The starting design is a nanobody that sits against a largely loop-built surface of its target, a carboxypeptidase-like regulatory domain-containing protein from Alteromonadales.

Target sequence: MFIKERFIKSIKSIILLGLPLMISACQSDTVETETVCTTSLEPGIIIEIVDKASNDPISCGASVILQDSSYDEVLTHPQDSACSDDMNLSGAYERSGFYNVTVSKEGYEDWYAYDVEIESGTCHVKTISLKASMERK

Starting design: QVQLQESGGGLVQAGGSLRLSCAASAAISSFPAVGWYRQAPGKERAAAAAAASGGITNAADSVKGRFTISRDNAKNTVYLQMNSLKPEDTAVYYCAALDPYSGEYDYWGQGTQVTVSS

The predicted pose of the binder on its target:
């Protein structure tokens, strides 16, 4: 019988690796691994948004709500930015948890996914890809 | 157009501190991440620190424990507090914001010079 590797990492850190840190400020993350981690922030969720009937991308004008307990994150197109319907939306950067996802767009029924788990890896969250196939009203 | 404007750069002696500010024309809560990048003479631009909208922050190993990124949503401003500055921190510092649609840092300020004398 093998003993599982213990959880040496922490949480808070930087990238979710903190481990007791406070923190400071603190961060501390304090799982002591080699420095293979990057300083970039990685998305927890990437969402492709398509019309269910045609499979055409329709992400422009859509909005996404990511909810995990009392945490709410809203993804919308920033004002005055260019938008292409084939772009995916990304969010929950470096935040693990269990998310309820709502996608809304004018002319479409709301799309839902429940209890989407985002896990932490050693350096970064493990990105989840979702495809929201939306039905027209 | 989203616009970012840095301020707070300047000349400082080694061991000193500076606080950089980045004012945004759009609400900073509309970006899943914001960050500070720097470009030292003769080098490529590199990440110094970043903050996700959920509160998680990261910093390059060379500045960890010395640099702290934060935001003030009421003032629509991102800060970089730089302590224990070293000559190798001399660079142009850029504020950047991530577009949730591209997943890339698409919005950049013009940069502010930080010079650390020995």
């Amino acid at each position: 019988m093998f003993i599982k590797e213990r959880f040496i990492k922490s949480i808070k850190s930087i990238i979710l690796l903190g481990l007791p840190l406070m923190i400071s400020a603190c961060q501390s993350d304090t799982v002591e691994t080699e420095t293979v981690c990057t300083t970039s922030l990685e998305p927890g969720i990437i969402i492709e948004i398509v019309d269910k009937a045609s499979n055409d991308p329709i992400s422009c004008g859509a909005s996404v709500i990511l909810q995990d307990s009392s945490y709410d994150e809203v993804l919308t197109h920033p004002q005055d930015s260019a938008c292409s319907d084939d772009m995916n939306l990304s969010g929950a950067y470096e935040r693990s948890g269990f998310y309820n996802v709502t996608v809304s767009k004018e002319g479409y029924e709301d799309w839902y996914a429940y209890d989407v788990e985002i896990e932490s890896g050693t350096c970064h969250v493990k990105t989840i890809s979702l495809k929201a196939s939306m039905e027209r009203k | 157009q989203v616009q970012l404007q840095e301020s707070g750069g300047g000349l400082v002696q080694a061991g000193g501190s500076l606080r950089l500010s980045c004012a945004a024309s759009a609400a900073i809560s509309s970006f899943p991440a914001v960050g500070w990048y720097r470009q030292a003479p003769g080098k490529e631009r590199a990440a110094a620190a970043a903050a996700a909208s959920g509160g998680i922050t990261n910093a390059a190993d060379s500045v960890k424990g010395r640099f702290t990124i934060s935001r003030d949503n009421a003032k629509n401003t991102v800060y970089l507090q730089m302590n224990s500055l070293k000559p190798e921190d001399t660079a142009v510092y850029y504020c950047a914001a991530l577009d949730p649609y591209s997943g890339e840092y698409d919005y950049w300020g013009q940069g502010t010079q930080v010079t650390v004398s020995s």

All structures here are computed, and the effect of each substitution is inferred from the modelled interface rather than measured. Residues are numbered sequentially along each chain, not by an antibody scheme.

In the binder's CDR3, Tyr101 nestles among the target's Ser59, Thr76, His77, Cys83, Met87 and Leu89, while Pro100 pairs backbone to backbone with target Ser90. Binder Pro32, Ala52 and Leu98 gather around target Tyr93. Along CDR2, Ala50, Ile56 and Asn58 meet the target's Leu41, Glu94 and Thr39, respectively. Each new design is made from the best so far, the incumbent.

## Design 1: positions 58 and 101

Asn58Asp with Tyr101Phe leaves predicted binding about the same. Aspartate lacks the amide donor that bonded to the backbone of target Thr38 and Thr39. Phenylalanine keeps the tyrosine's packing but loses its hydrogen bonds to the backbone of target Ser59 and Ala62. These bonds therefore seem to add little here. The starting design remains the incumbent.

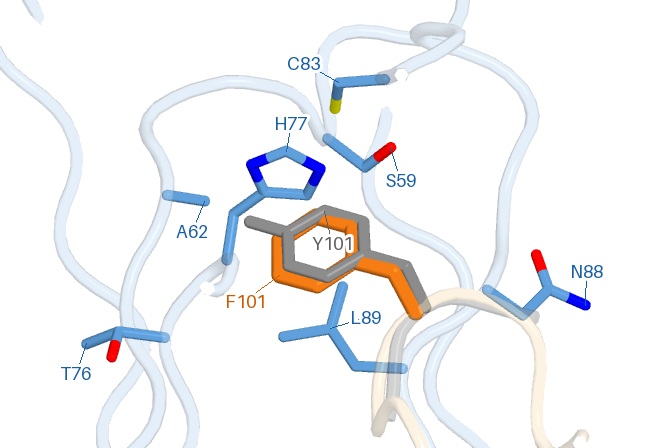
Tyr101Phe, with the old side chain in gray, the new in orange, and target residues including Ser59, His77 and Leu89 in blue. Dashes in these pictures mark polar contacts in a single prediction; the discussion ignores those that don't recur across predictions.

## Design 2: positions 33, 54, 102 and 107

Ala33Ser, Gly54Asp, Ser102Thr and Tyr107Ala together bring a large predicted loss. The first three positions only graze the target in the incumbent, whereas Tyr107 lies against target Ser81 and hydrogen-bonds to it. Alanine cannot make that side-chain bond, but the variant cannot be placed reliably, so the cause stays open.

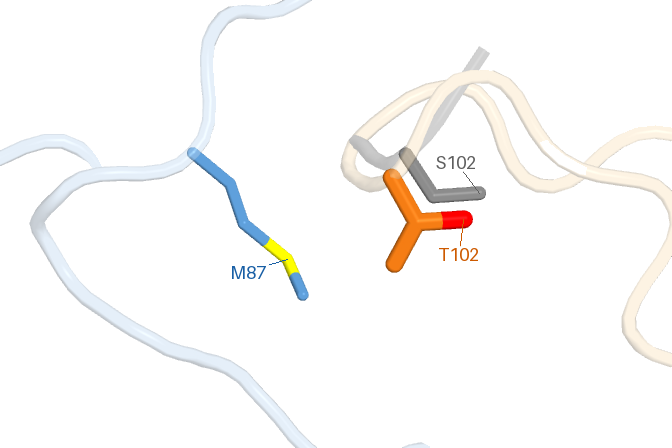
Ser102Thr near target Met87, with the variant laid onto the incumbent's pose.

## Design 3: positions 99 and 101

With Asp99Asn and Tyr101Trp, the modelled interaction is essentially unchanged. Binder residue 99 loosens its contact with target Pro78. The tryptophan reaches Pro78 and keeps most of the tyrosine's packing, though not its hydrogen bonds. The site appears to accept a larger aromatic ring, but the incumbent stays.

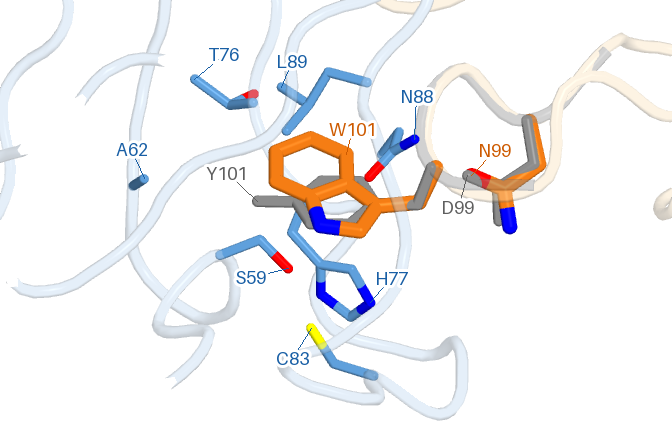
Tyr101Trp and Asp99Asn, with target Thr76, His77, Cys83 and Leu89.

## Design 4: positions 33, 50, 52 and 107

Ala33Pro, Ala50Leu, Ala52Arg and Tyr107Phe are predicted to weaken binding greatly, and no dependable pose emerges. In the incumbent, Ala50 touches target Leu41 and Ala52 rests on target Tyr93. Arginine may be too bulky for the latter spot, and proline may distort CDR1, but the four effects cannot be separated.

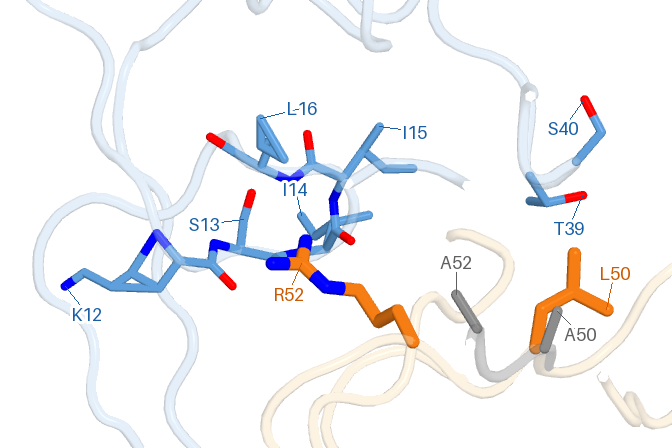
Ala52Arg and Ala50Leu laid onto the incumbent's pose, with target Lys12 to Leu16, Thr39 and Ser40.

## Design 5: position 31

Phe31Arg comes out behind in the prediction. The phenylalanine lies against target Pro78, a common pairing of an aromatic face with a proline ring. A flexible, charged arginine is plausibly a poorer partner, although the variant's placement is too uncertain to show what it does instead.

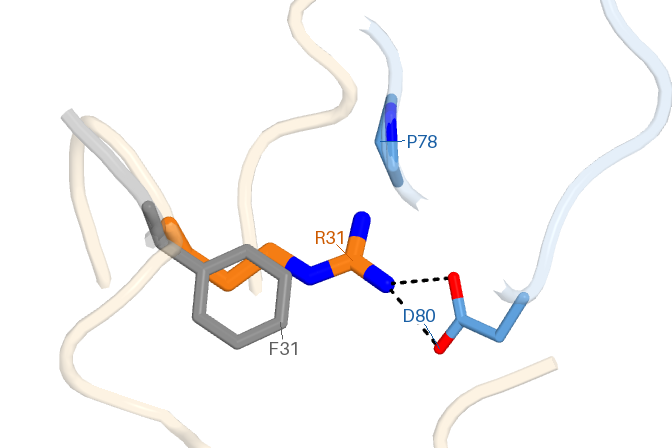
Phe31Arg beside target Pro78 and Asp80.

## Design 6: position 58

Asn58Arg is predicted to strengthen binding greatly. The asparagine bonded to the backbone of target Thr38 and Thr39. Arginine instead lies along the target's Thr39 and Leu41, forms a salt bridge with Glu94 and hydrogen-bonds to the backbone of Cys123. Its length and positive charge probably explain the gain, since neither asparagine nor aspartate offers them. This design becomes the incumbent.

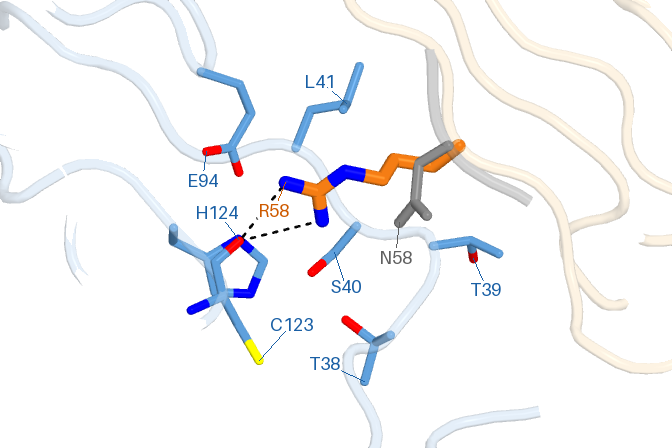
Asn58Arg among target Thr39, Leu41, Glu94 and Cys123.

## Design 7: positions 53 and 99

Ser53Leu with Asp99Ser gives a predicted gain. Binder residue 53 trades a hydrogen bond to target Tyr71 for packing against Glu73, while residue 99 lets go of target Pro78. Elsewhere, the backbone of binder Val2 bonds to target Asp80, and binder Tyr101 loses its packing on target Ser59. The leucine's new contact may help, but neither substitution is tested alone. Both are carried forward.

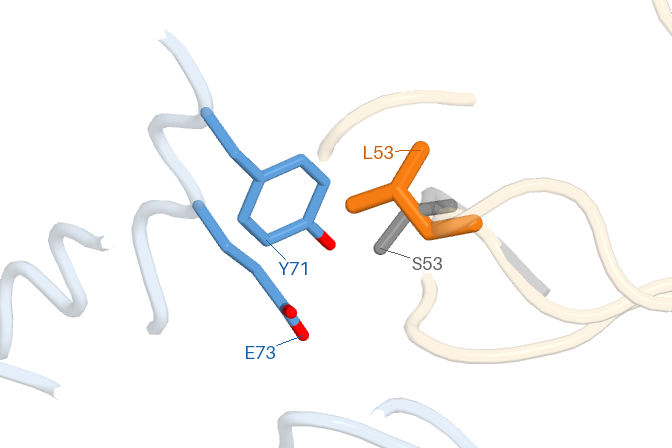
Ser53Leu next to target Tyr71 and Glu73.

## Design 8: positions 33, 50, 56 and 102

With Ala33Val, Ala50Leu, Ile56Thr and Ser102Thr, the modelled interaction gets stronger. Valine packs against target Leu41 and Tyr93, where alanine only brushed Leu41, and leucine offers Leu41 a larger nonpolar partner. Binder Thr56 stays against target Glu94 and adds a hydrogen bond to its backbone, while Thr102 makes no lasting contact.

Binder Arg58 also bonds to target His124, and binder Pro100 loses a hydrogen bond to target Ser90 while keeping the backbone pairing. Better filling around Leu41 is a reasonable explanation, though the credit belongs to the set. All four substitutions enter the incumbent.

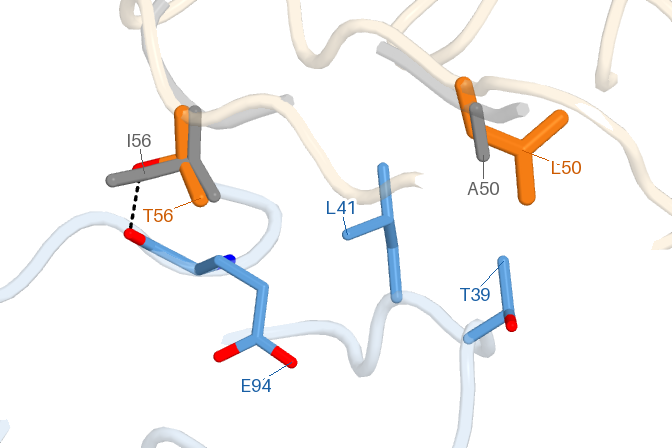
Ala50Leu and Ile56Thr with target Thr39, Leu41 and Glu94.

## Design 9: position 100

Pro100Leu produces a large predicted loss. Leucine keeps the proline's contacts with target Leu75 and Ser90, and even adds Thr76 and Leu89. However, binder Tyr101 loses a hydrogen bond it had made to the backbone of target Ser84, and binder Tyr107 comes away from target Pro78. Proline's constrained backbone may hold CDR3 in a shape that matters more than extra local contacts.

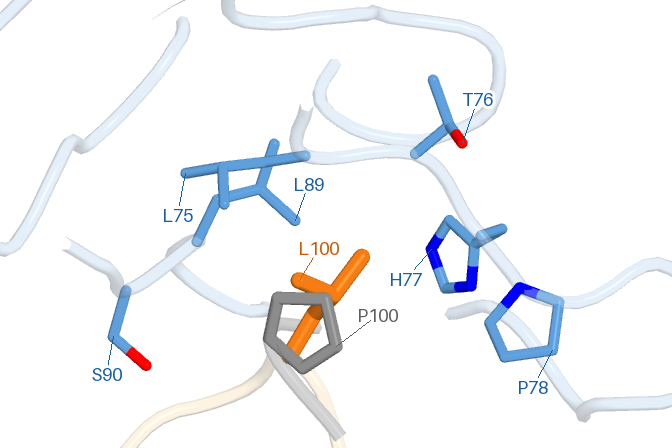
Pro100Leu with target Leu75, Thr76, Leu89 and Ser90.

## Design 10: positions 32, 50, 103 and 107

Pro32Tyr, Leu50Gln, Gly103Val and Tyr107Phe come out far behind in the prediction, and the binder adopts a different pose. Its residue 32 leaves target Tyr93, residue 50 moves from target Leu41 to Glu94, and residues 103 and 107 have no stable partner. Losing nonpolar packing may unseat the binder, but no single substitution can be blamed.

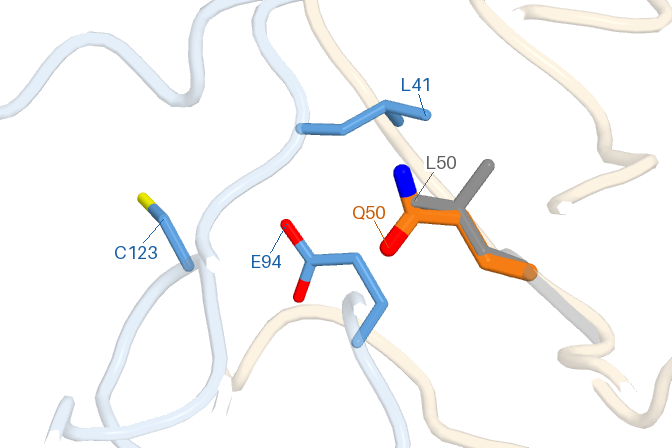
Leu50Gln with target Leu41, Glu94 and Cys123, the old binder laid onto the new pose.

## Design 11: position 101

Tyr101Leu is predicted to weaken binding. Leucine retains the target's His77, Met87 and Leu89 and picks up Pro78, but gives up Ser59, Cys83 and Ser84, including the hydrogen bond to the Ser84 backbone. Since earlier designs tolerate phenylalanine and tryptophan, the reach of a broad aromatic ring is probably what is missing.

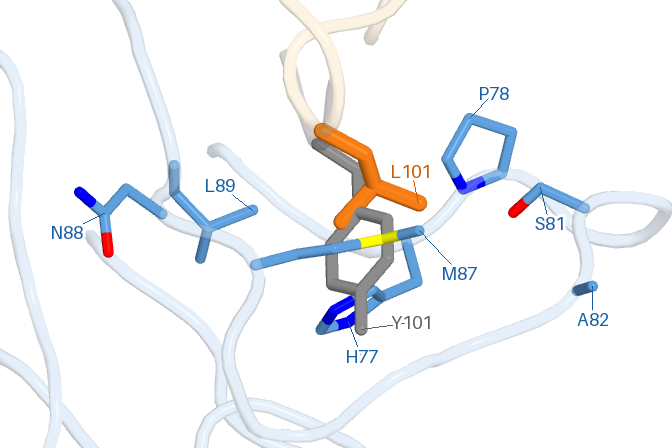
Tyr101Leu among target His77, Pro78, Met87 and Leu89.

## Design 12: position 53

Leu53Val makes no appreciable difference to predicted binding. Valine rests against target Glu73 just as leucine does, suggesting that a shorter nonpolar side chain is enough for this contact. The incumbent keeps Leu53.

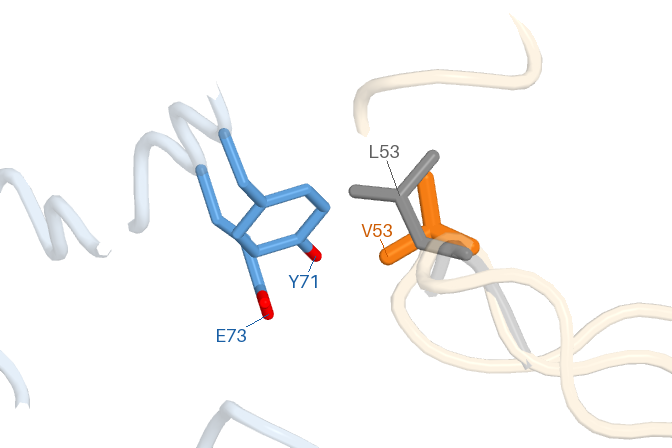
Leu53Val beside target Tyr71 and Glu73.

## Design 13: positions 52 and 101

With Ala52Ser and Tyr101Phe, the modelled interaction gets weaker. Serine stays on target Tyr93 and adds a hydrogen bond to its backbone. Phenylalanine keeps most of the ring's packing and touches target Cys60, but loses the bond to target Ser84. The tyrosine hydroxyl may matter more now than in Design 1, or a polar group at 52 may cost more to bury than its bond repays.

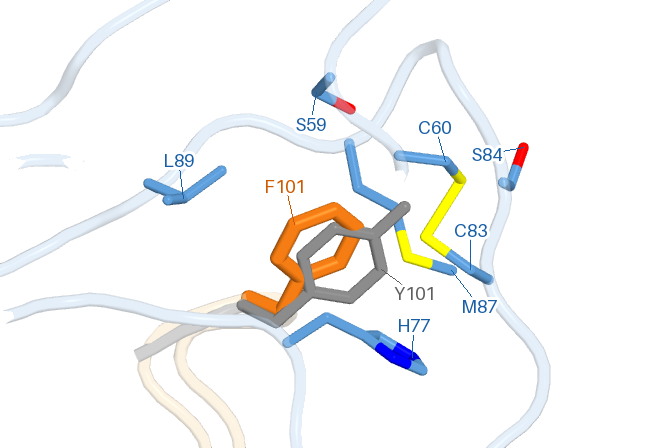
Tyr101Phe with target Ser59, Cys60, Cys83 and Ser84.

## Design 14: positions 52 and 101 again

Ala52Arg with Tyr101Phe brings a large predicted loss, with no trustworthy placement of the binder. This design differs from the previous one only at 52, which points to arginine for the further decline. Where alanine fits against target Tyr93, there is probably no room for a long, charged side chain.

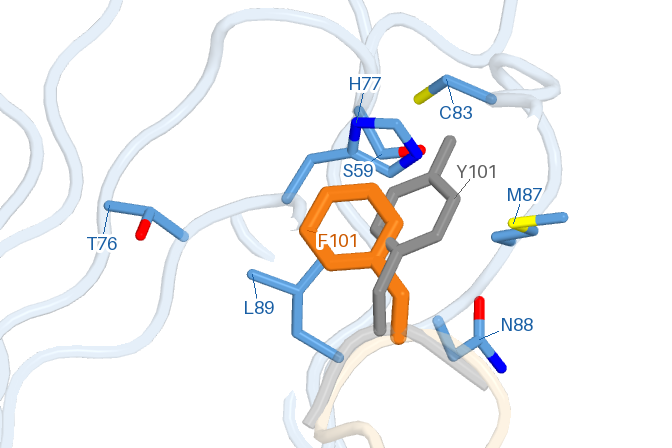
Tyr101Phe with target Thr76, His77, Met87 and Leu89.

## Design 15: positions 56 and 58

Thr56Asn and Arg58Val come out behind in the prediction. Asparagine still touches target Glu94 but no longer bonds to its backbone. Valine packs against the target's Thr39, Ser40 and Leu41, yet cannot replace the salt bridge to Glu94 or the hydrogen bonds to Cys123 and His124. Packing alone appears not to make up for this polar network.

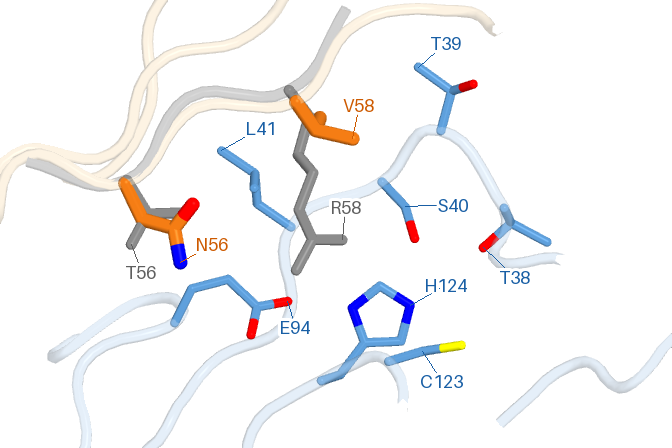
Arg58Val and Thr56Asn with target Thr39, Leu41, Glu94 and His124.

## Design 16: positions 100 and 107

Pro100Asn with Tyr107Ser is predicted to weaken binding. Asparagine keeps the contacts with target Leu75 and Ser90 and adds hydrogen bonding, including to the backbone of target Thr76. Serine loses the tyrosine's hold on target Pro78. A more flexible loop, the missing ring or both could be responsible.

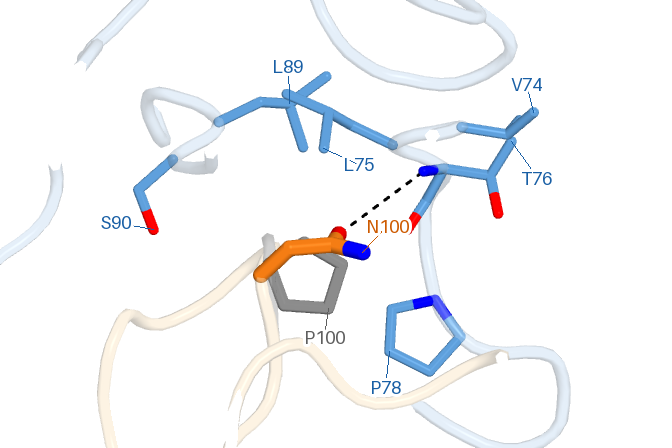
Pro100Asn near target Leu75, Thr76 and Ser90.

## Design 17: positions 50, 52, 101 and 103

With Leu50Ser, Ala52Ser, Tyr101His and Gly103Trp, the modelled interaction gets much weaker. Polar serines replace nonpolar partners of target Leu41 and Tyr93, the ring at 101 shrinks, and tryptophan adds bulk where glycine skimmed target Ser90 and Tyr93. Any of these might hurt, and the pose is too uncertain to say which.

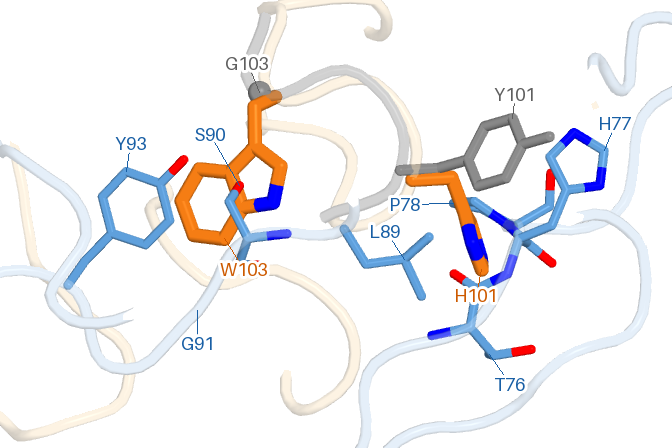
Tyr101His and Gly103Trp laid onto the incumbent's pose, with target His77, Leu89, Ser90 and Tyr93.

## Design 18: positions 32, 33, 50 and 58

Pro32Phe, Val33Ile, Leu50His and Arg58Gln give a large predicted loss. The first three alter the side chains covering target Tyr93 and Leu41, and neutral glutamine cannot form arginine's salt bridge with target Glu94. Crowding and the lost charge are plausible causes, but there is no reliable pose to check them against.

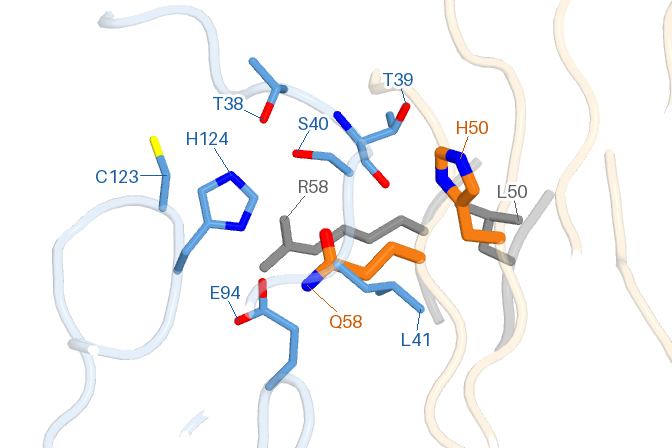
Arg58Gln and Leu50His with target Thr39, Leu41, Glu94 and Cys123.

## What this target wants

Design 8 is the best overall, with a large predicted gain over the start. It carries Ala33Val, Ala50Leu, Ser53Leu, Ile56Thr, Asn58Arg, Asp99Ser and Ser102Thr, and its interface is modelled with confidence.

Final design: QVQLQESGGGLVQAGGSLRLSCAASAAISSFPVVGWYRQAPGKERAAAALAALGGTTRAADSVKGRFTISRDNAKNTVYLQMNSLKPEDTAVYYCAALSPYTGEYDYWGQGTQVTVSS

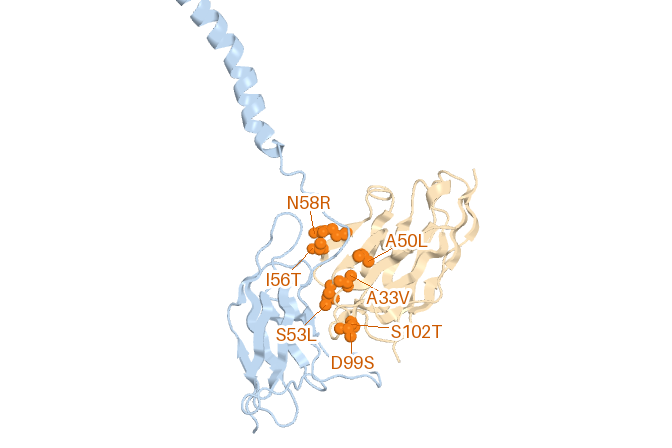
The whole final complex, with the target in pale blue, the binder in pale orange and the side chains that differ from the start as orange spheres.

The predictions most clearly favor arginine at binder position 58, where it reaches target Glu94, Cys123 and His124. Beside it, they favor Thr56 bonding to the target backbone and a nonpolar cover for target Leu41 and Tyr93, formed by binder Pro32, Val33, Leu50, Ala52 and Leu98. Support for these comes from combined substitutions or, for Leu98, from contacts alone.

In CDR3, the predictions favor proline at 100, paired with target Ser90, and a large aromatic ring at 101 against target His77, Cys83, Met87 and Leu89, with tyrosine the safest choice. Binder Tyr107 seems worth keeping, though it is never changed alone. Position 53 accepts either leucine or valine.

The predictions disfavor arginine at 31 or 52, leucine at 100 or 101, and combinations that put a polar residue at 50 or remove Arg58. They also warn against trading away Pro100 for extra contacts, since the shape of the loop appears to count for more.